# Side-chain substitutions in a nanobody directed at a FeoA-like domain

The target is the ferrous iron transporter FeoA-like domain-containing protein from Lacticaseibacillus.

Target sequence: MSAMQALIDVRESGAYLLMSVGGSGALRRHLAEMGLVVGKKVTVVQPASKLSGMVIFFQGQRLAISDEIASLLVVRPFAMDADTPAIALADLPLRQAGLIRTIKGDPSLRHRLMDMGLTKGTLVKIHQIAPLGDPIELAVRGYKLSIRKQDAAHVLVTEVTSDGDT

Starting nanobody, numbered sequentially along the chain: QVQLVETGGGLVQPGGSLRLSCTASGFTFSERLMTWYRQAPGKQRELVAVINPDGDNINYTDSVRGRFTISRDNTKNMVYLQMNSLKPEDTAVYYCNVAGSRSWGQGTQVTVSS

In silico complex, binder last:
Amino acid sequence: MSAMQALIDVRESGAYLLMSVGGSGALRRHLAEMGLVVGKKVTVVQPASKLSGMVIFFQGQRLAISDEIASLLVVRPFAMDADTPAIALADLPLRQAGLIRTIKGDPSLRHRLMDMGLTKGTLVKIHQIAPLGDPIELAVRGYKLSIRKQDAAHVLVTEVTSDGDT
Amino acid sequence: QVQLVETGGGLVQPGGSLRLSCTASGFTFSERLMTWYRQAPGKQRELVAVINPDGDNINYTDSVRGRFTISRDNTKNMVYLQMNSLKPEDTAVYYCNVAGSRSWGQGTQVTVSS
Repeated sequence: MSAMQALIDVRESGAYLLMSVGGSGALRRHLAEMGLVVGKKVTVVQPASKLSGMVIFFQGQRLAISDEIASLLVVRPFAMDADTPAIALADLPLRQAGLIRTIKGDPSLRHRLMDMGLTKGTLVKIHQIAPLGDPIELAVRGYKLSIRKQDAAHVLVTEVTSDGDT
Repeated sequence: QVQLVETGGGLVQPGGSLRLSCTASGFTFSERLMTWYRQAPGKQRELVAVINPDGDNINYTDSVRGRFTISRDNTKNMVYLQMNSLKPEDTAVYYCNVAGSRSWGQGTQVTVSS
């Protein structure tokens, strides 16, 4: 069961997917500079308690998160690779979101897709599909990106539900 | 001090609709994630819907997706939950809150019975 909750309310260690970020515009920009954006995986190492603040593992480092910051983030439990099937981005339905799990193909293709912003852990949503099925327009990190269907076939995603437009 | 007042609950038949309203004060409403939670008898309170400050990022729990719509009015410090196609499983006390707050309103009872 994917139960959404404020990060401050998380009581179990484990992997979580960042679903929403609050706070002032300035604070949201600071969090984004740290890489804390919607669609990123956050590992809770130590839940918050009355005796101690929350500790997360993020981007290879342990970070202490204040109760105030943890209250501005909404997450849901996330399992990758072992328990969650992946599909090709080309097969993701219109208006559905997926979390990029891996990119296949030769090194030049992988580098090109990564330069476009399609990296492991990035949330993407199918915004539009051209009438002939190609190209596919993605919503990524607040901007639109057109991609060939054949290229999207090399991007594996874990399907994730998101109801808001970005 | 955070204060939350929920209204709009009631008794409805399966398939019916209700619109819940929440008036919020005691914090900078326009900067916070606003949420609806529900608590069925004997169960833990669960987050049902969340809307970000700008209203452009919205998430629902799977059981209500496509049936419930959260919205907000930052000029009135209000958050709403339009509930359509109601099912007996939706029976609960519904609470609005700012994400992560320990301050709760009285909630509003929604009862869906055949």

All structures and binding outcomes described here are computed rather than measured.

(1) Next to the starting nanobody, the Pro53→Asn variant is predicted to bind far better. In CDR2, proline rests against target Gly22, whereas asparagine only grazes target Arg28. The larger changes are elsewhere: binder Glu31 trades its contacts with target Gly23 and Ser24 for a backbone hydrogen bond to Arg28, binder Arg32 shifts from target Leu72 to Gly23, and binder Leu47 reaches target Val74. Removing the rigid proline may let the loops settle differently. This design becomes the running best.

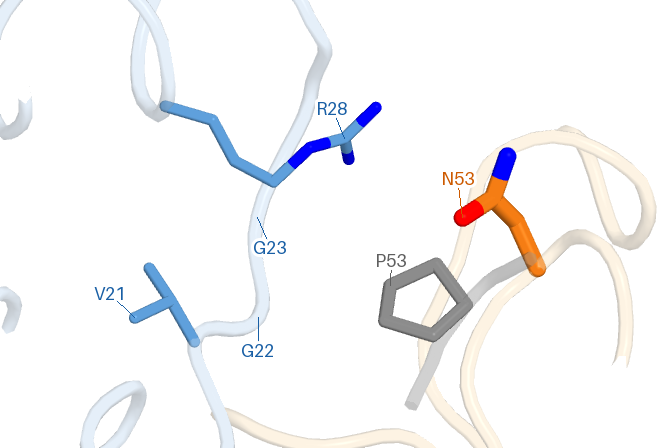
Pro53→Asn near target Val21, Gly22, Gly23 and Arg28, with the old side chain gray, the new one orange and target residues blue. Each close-up shows one of several predicted models, with close polar atoms joined by dashes; a bond that most other predictions lack is treated as absent in the text.

(2) With Arg32→Lys in CDR1, predicted binding gets much worse. Arginine lies against target Gly23, while the lysine variant has no reliable placement on the target. Since both are positive, the broad, flat guanidinium group may matter more than charge alone.

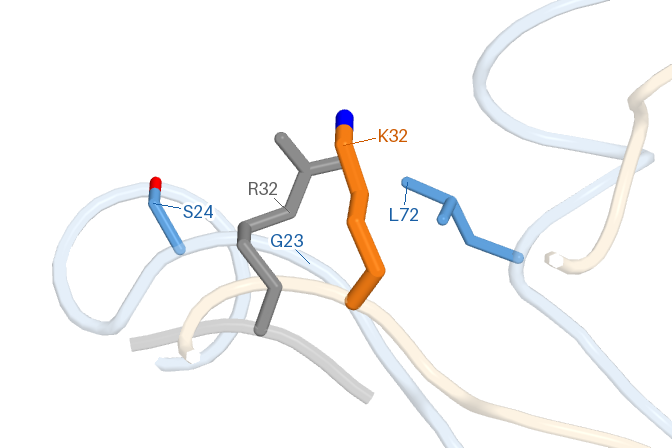
Arg32→Lys with target Gly23, Ser24 and Leu72.

(3) Against the running best, the Glu31→Asp variant wins on predicted affinity. Glutamate at this CDR1 position bonds to target Arg28 only through its backbone. Aspartate keeps that hydrogen bond and adds a salt bridge to Arg28, a hydrogen bond to the backbone of target Gly25 and contact with target Ser24. The shorter side chain appears to hold its carboxylate at a more suitable distance. Asp31 joins Asn53 in the running best.

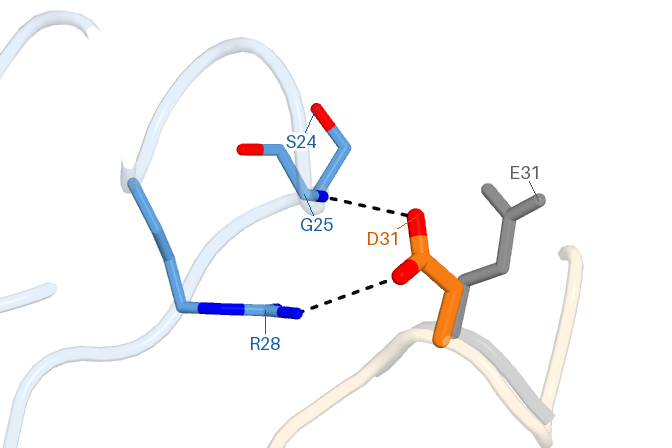
Glu31→Asp with target Ser24, Gly25 and Arg28.

(4) The design combining Asp56→Ser and Ala99→Arg is expected to bind far worse than the running best, and its orientation is uncertain. Asp56, in CDR2, has no persistent target contact, while Ala99, in CDR3, lightly brushes target Gly22, Ser71 and Leu72. A long, charged side chain may suit that partly hydrophobic patch poorly, but the two substitutions cannot be separated.

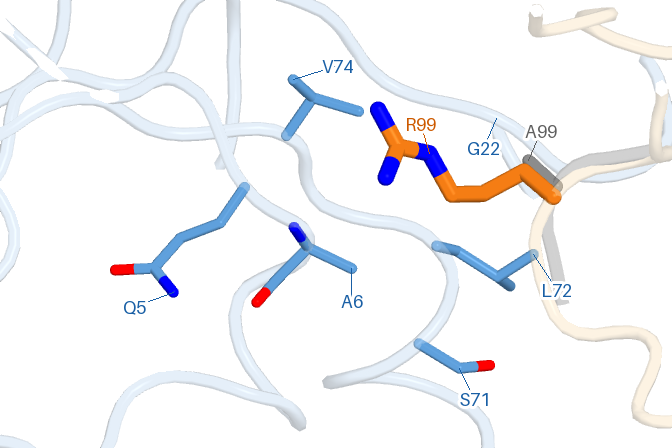
Ala99→Arg, laid onto the earlier design's pose, with target Gln5, Ala6, Gly22, Ser71, Leu72 and Val74.

(5) For Ile58→Asn in CDR2, modelled binding falls sharply, and no dependable complex emerges. Ile58 makes no lasting contact with the target in the running best, so the contacts do not explain the loss.

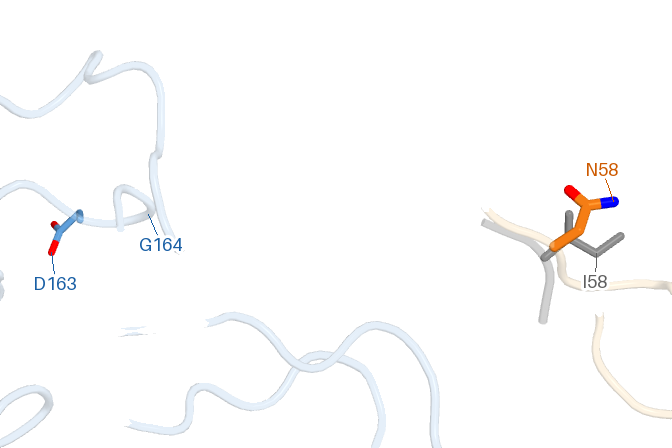
Ile58→Asn with target Asp163 and Gly164.

(6) The variant carrying Asn59→Leu and Gly100→Thr loses heavily on predicted affinity and cannot be placed with confidence. Asn59, in CDR2, lies against target Met4 and Met19 and hydrogen-bonds to the Met19 backbone and to Ser20. Leucine's side chain cannot form such bonds. Gly100, in CDR3, only skims target Ser71 and Leu72, but either substitution could be responsible.

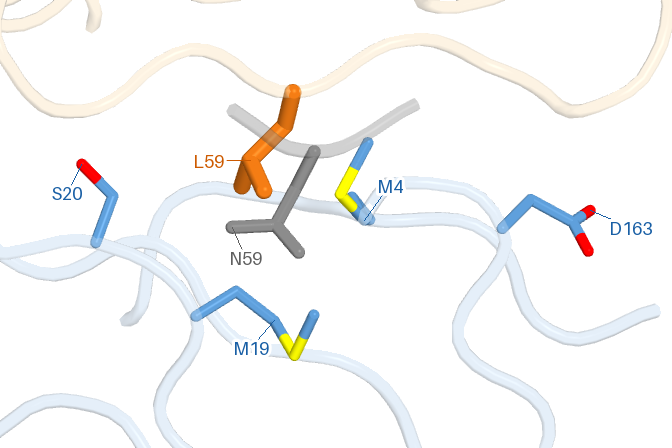
Asn59→Leu with target Met4, Met19, Ser20 and Asp163.

(7) Next to the running best, the Val50→Ile variant is predicted to bind far worse, with no well-defined arrangement. This CDR2 valine fits against target Met4 and Val74. Isoleucine is also hydrophobic but one carbon larger, which suggests that there is little room to spare.

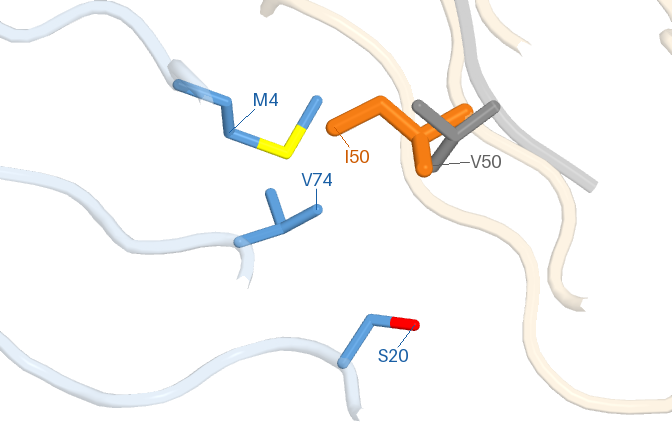
Val50→Ile with target Met4, Ser20 and Val74.

(8) When Asn53→Arg and Ile58→Pro are made together, computed binding gets much worse and the docking becomes unreliable. Asn53 sits at the edge of target Arg28, where another arginine could be repelled. Ile58 has no steady contact, but proline could distort the CDR2 backbone. Neither explanation is tested separately.

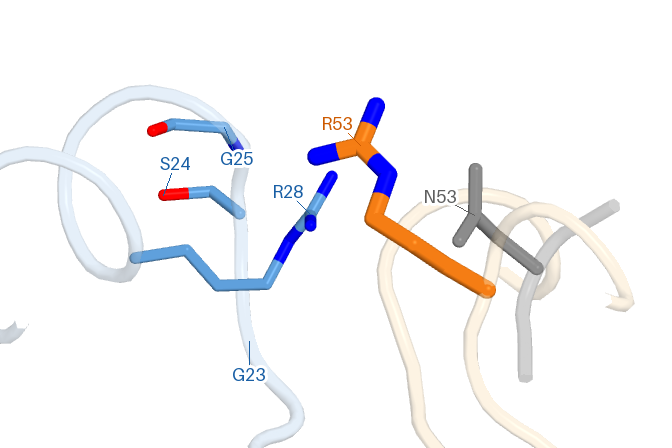
Asn53→Arg with target Gly23, Ser24, Gly25 and Arg28.

(9) Against the running best, Leu33→Ile loses by a wide margin on predicted affinity, leaving the binder's position unresolved. Leu33, in CDR1, presses against target Ser20 and Gly22. Isoleucine has the same volume but branches nearer the backbone, so shape is the likely difficulty.

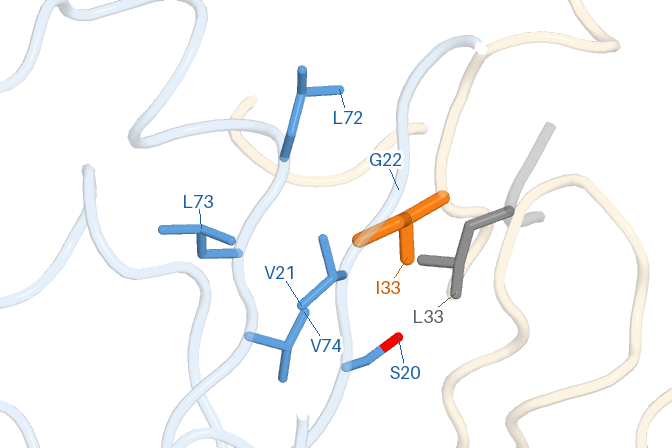
Leu33→Ile with target Ser20, Val21, Gly22, Leu72, Leu73 and Val74.

(10) The design with Leu33→Val and Ile58→Leu is modelled as binding far worse, without a trustworthy fit. Valine branches early, as isoleucine does, and may fail to reproduce leucine's contact with target Ser20 and Gly22. The accompanying substitution at position 58 prevents a firm attribution.

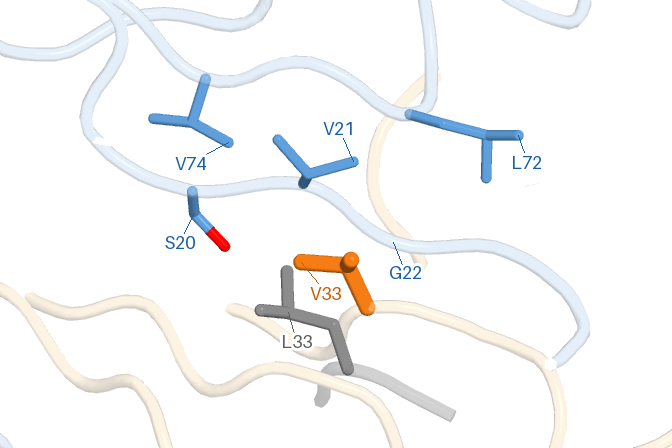
Leu33→Val with target Ser20, Val21, Gly22, Leu72 and Val74.

(11) With Asn57→Tyr, predicted binding drops steeply and the complex is poorly defined. This CDR2 asparagine hydrogen-bonds to target Ser20 and the backbone of target Met19. A bulky aromatic ring probably cannot occupy the same space or preserve those bonds.

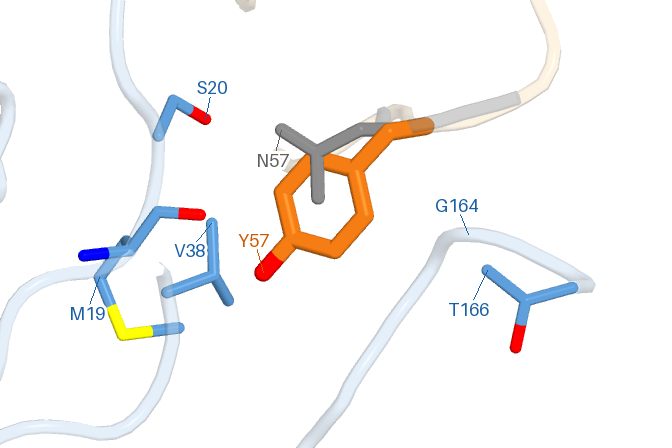
Asn57→Tyr, laid onto the earlier design's pose, with target Met19, Ser20, Val38, Gly164 and Thr166.

(12) On its own, Ile58→Leu loses heavily on computed affinity and yields no convincing complex. Isoleucine has no stable target contact to lose, so the cause is unclear. This substitution could by itself account for the outcome of design 10.

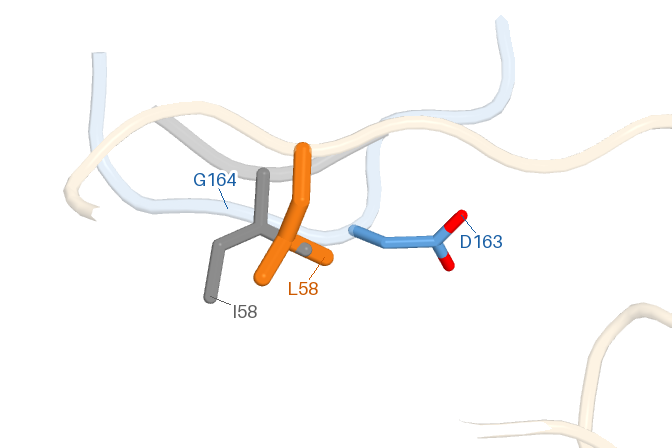
Ile58→Leu with target Asp163 and Gly164.

(13) Next to the running best, the Gly100→Asn variant is expected to bind far worse, and its placement is doubtful. Glycine makes only glancing contact with target Ser71 and Leu72. A side chain here may alter how the binder sits, or restrict a backbone conformation that glycine permits.

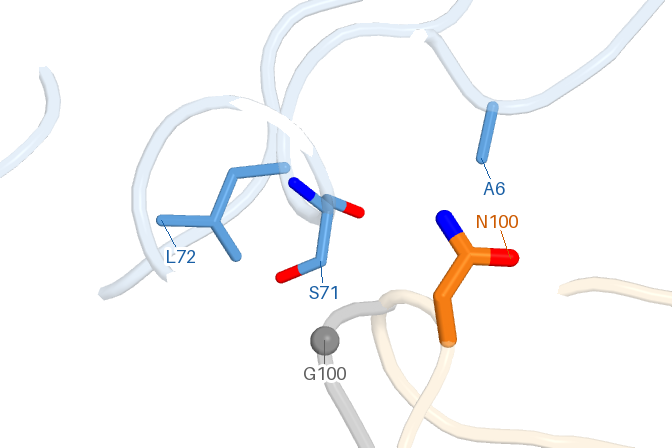
Gly100→Asn, laid onto the earlier design's pose, with target Ala6, Ser71 and Leu72.

(14) For Asn59→Ser, modelled binding gets much worse, with no settled binding mode. Serine is polar, but probably too short to reproduce asparagine's hydrogen bonds to target Met19 and Ser20 and its contact with target Met4. Polarity alone appears insufficient.

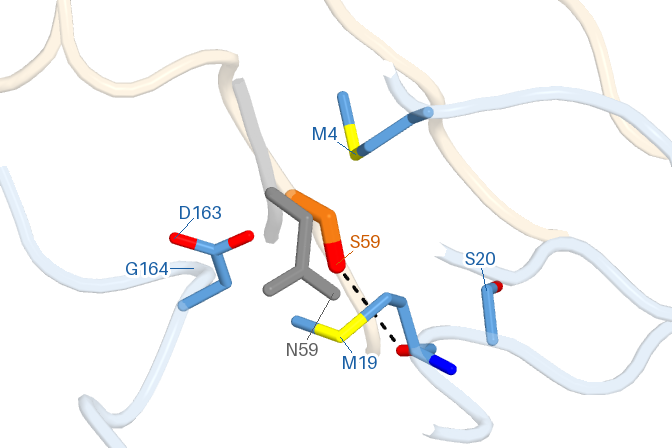
Asn59→Ser with target Met4, Met19, Ser20, Asp163 and Gly164.

(15) Against the running best, Ile58→Ala loses badly on predicted affinity, and the binder is not reliably located. Polar, similarly sized and small replacements have now all fared poorly here. The contacts offer no explanation, although an indirect effect on CDR2 is possible.

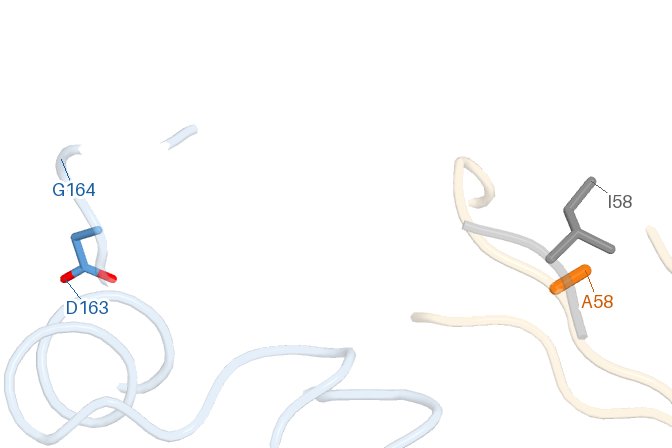
Ile58→Ala with target Asp163 and Gly164.

(16) The Gly100→Tyr variant is predicted to bind far worse than the running best and finds no clear fit. A large ring replaces a residue that only brushes target Ser71 and Leu72. As with asparagine, the result suggests that this part of CDR3 tolerates a side chain poorly.

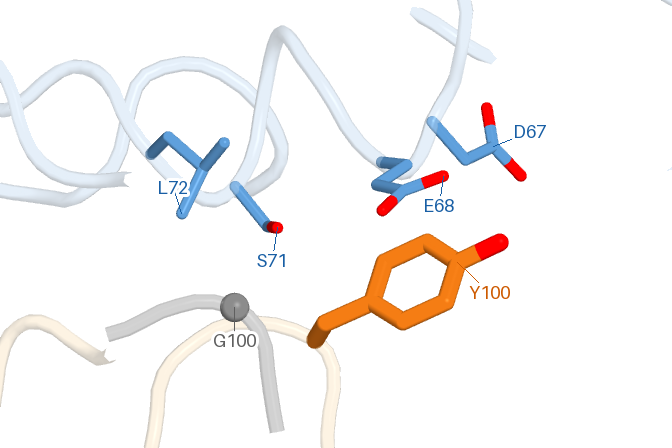
Gly100→Tyr with target Asp67, Glu68, Ser71 and Leu72.

(17) With Ile58→Ala and Ala99→Leu together, predicted binding gets better. Where Ala99 only grazes the target, leucine makes hydrophobic contact with target Leu72 and Val74. Ala58 lightly touches target Asp163 and Gly164. Binder Leu33 gains contact with target Arg28, while binder Asn57 loses its hydrogen bonds to target Met19 and Ser20. Because Ile58→Ala alone fares poorly in design 15, Leu99 is the likely source of the gain, though it is not tested alone. Both substitutions enter the running best.

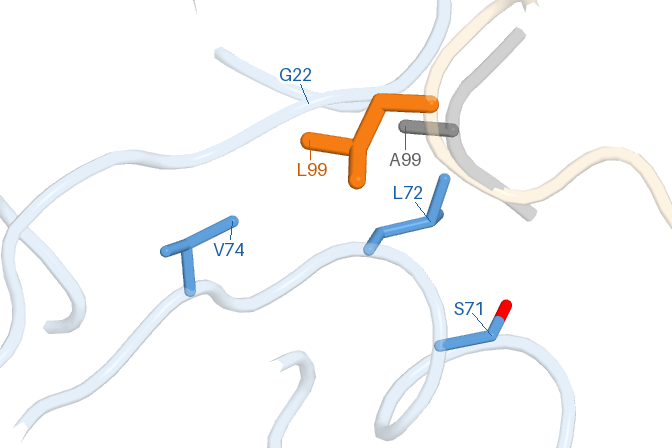
Ala99→Leu with target Gly22, Ser71, Leu72 and Val74.

(18) Against this running best, Gly100→Ser loses heavily on predicted affinity. Serine turns glycine's faint contact into a closer one with target Ser71, including a hydrogen bond to its backbone. Binder Leu33, Asn53 and Leu99 also gain contacts, with target Val21, Gly23 and Ala6 respectively. However, binder Asp31 loses its salt bridge to target Arg28 and its hydrogen bonds to Arg28 and Gly25. The binder appears to shift, and the new contacts seem not to repay that loss.

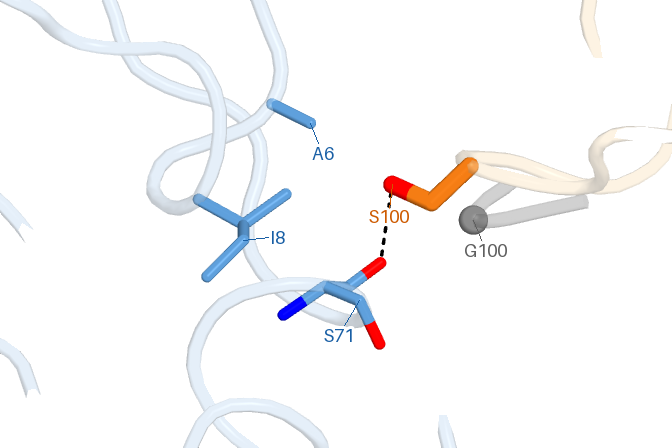
Gly100→Ser, with the old binder laid onto the new pose, beside target Ala6, Ile8 and Ser71.

The best design overall is design 17, which carries Glu31→Asp, Pro53→Asn, Ile58→Ala and Ala99→Leu. It is predicted to bind far better than the starting nanobody, and its interface is modelled with confidence.

Final sequence: QVQLVETGGGLVQPGGSLRLSCTASGFTFSDRLMTWYRQAPGKQRELVAVINNDGDNANYTDSVRGRFTISRDNTKNMVYLQMNSLKPEDTAVYYCNVLGSRSWGQGTQVTVSS

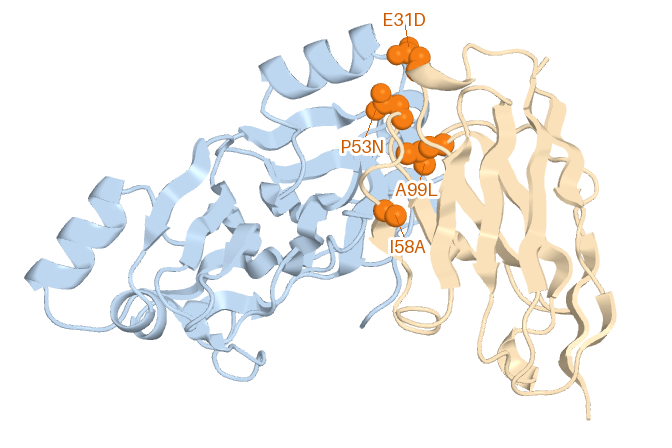
The whole final complex, with the target pale blue, the binder pale orange and side chains that differ from the start shown as orange spheres.

For this target, the predictions favor a closely fitted hydrophobic center with polar anchors around it. Binder Leu47, Val50 and Leu99 together cover target Met4, Leu72 and Val74, while binder Leu33 and Arg32 lie against target Gly22 and Gly23. One anchor is a short acidic side chain at binder position 31, facing target Arg28 and Gly25. Another is asparagine at position 59, bonding to target Met19 and Ser20. The framework also contributes, with Asp62 forming a salt bridge to target Arg76 and Tyr60 touching target Asp163, although neither is varied here. At position 53, asparagine is preferred to proline.

The predictions argue against extra bulk at binder positions 50 and 57, early branching at 33, lysine at 32, serine at 59 and any of the replacements tried for Gly100. Position 58 calls for caution despite its few contacts, since alanine is accepted only alongside Leu99. Even conservative substitutions can carry a large predicted cost, and a new hydrogen bond is not favored when it comes at the expense of the anchor on target Arg28.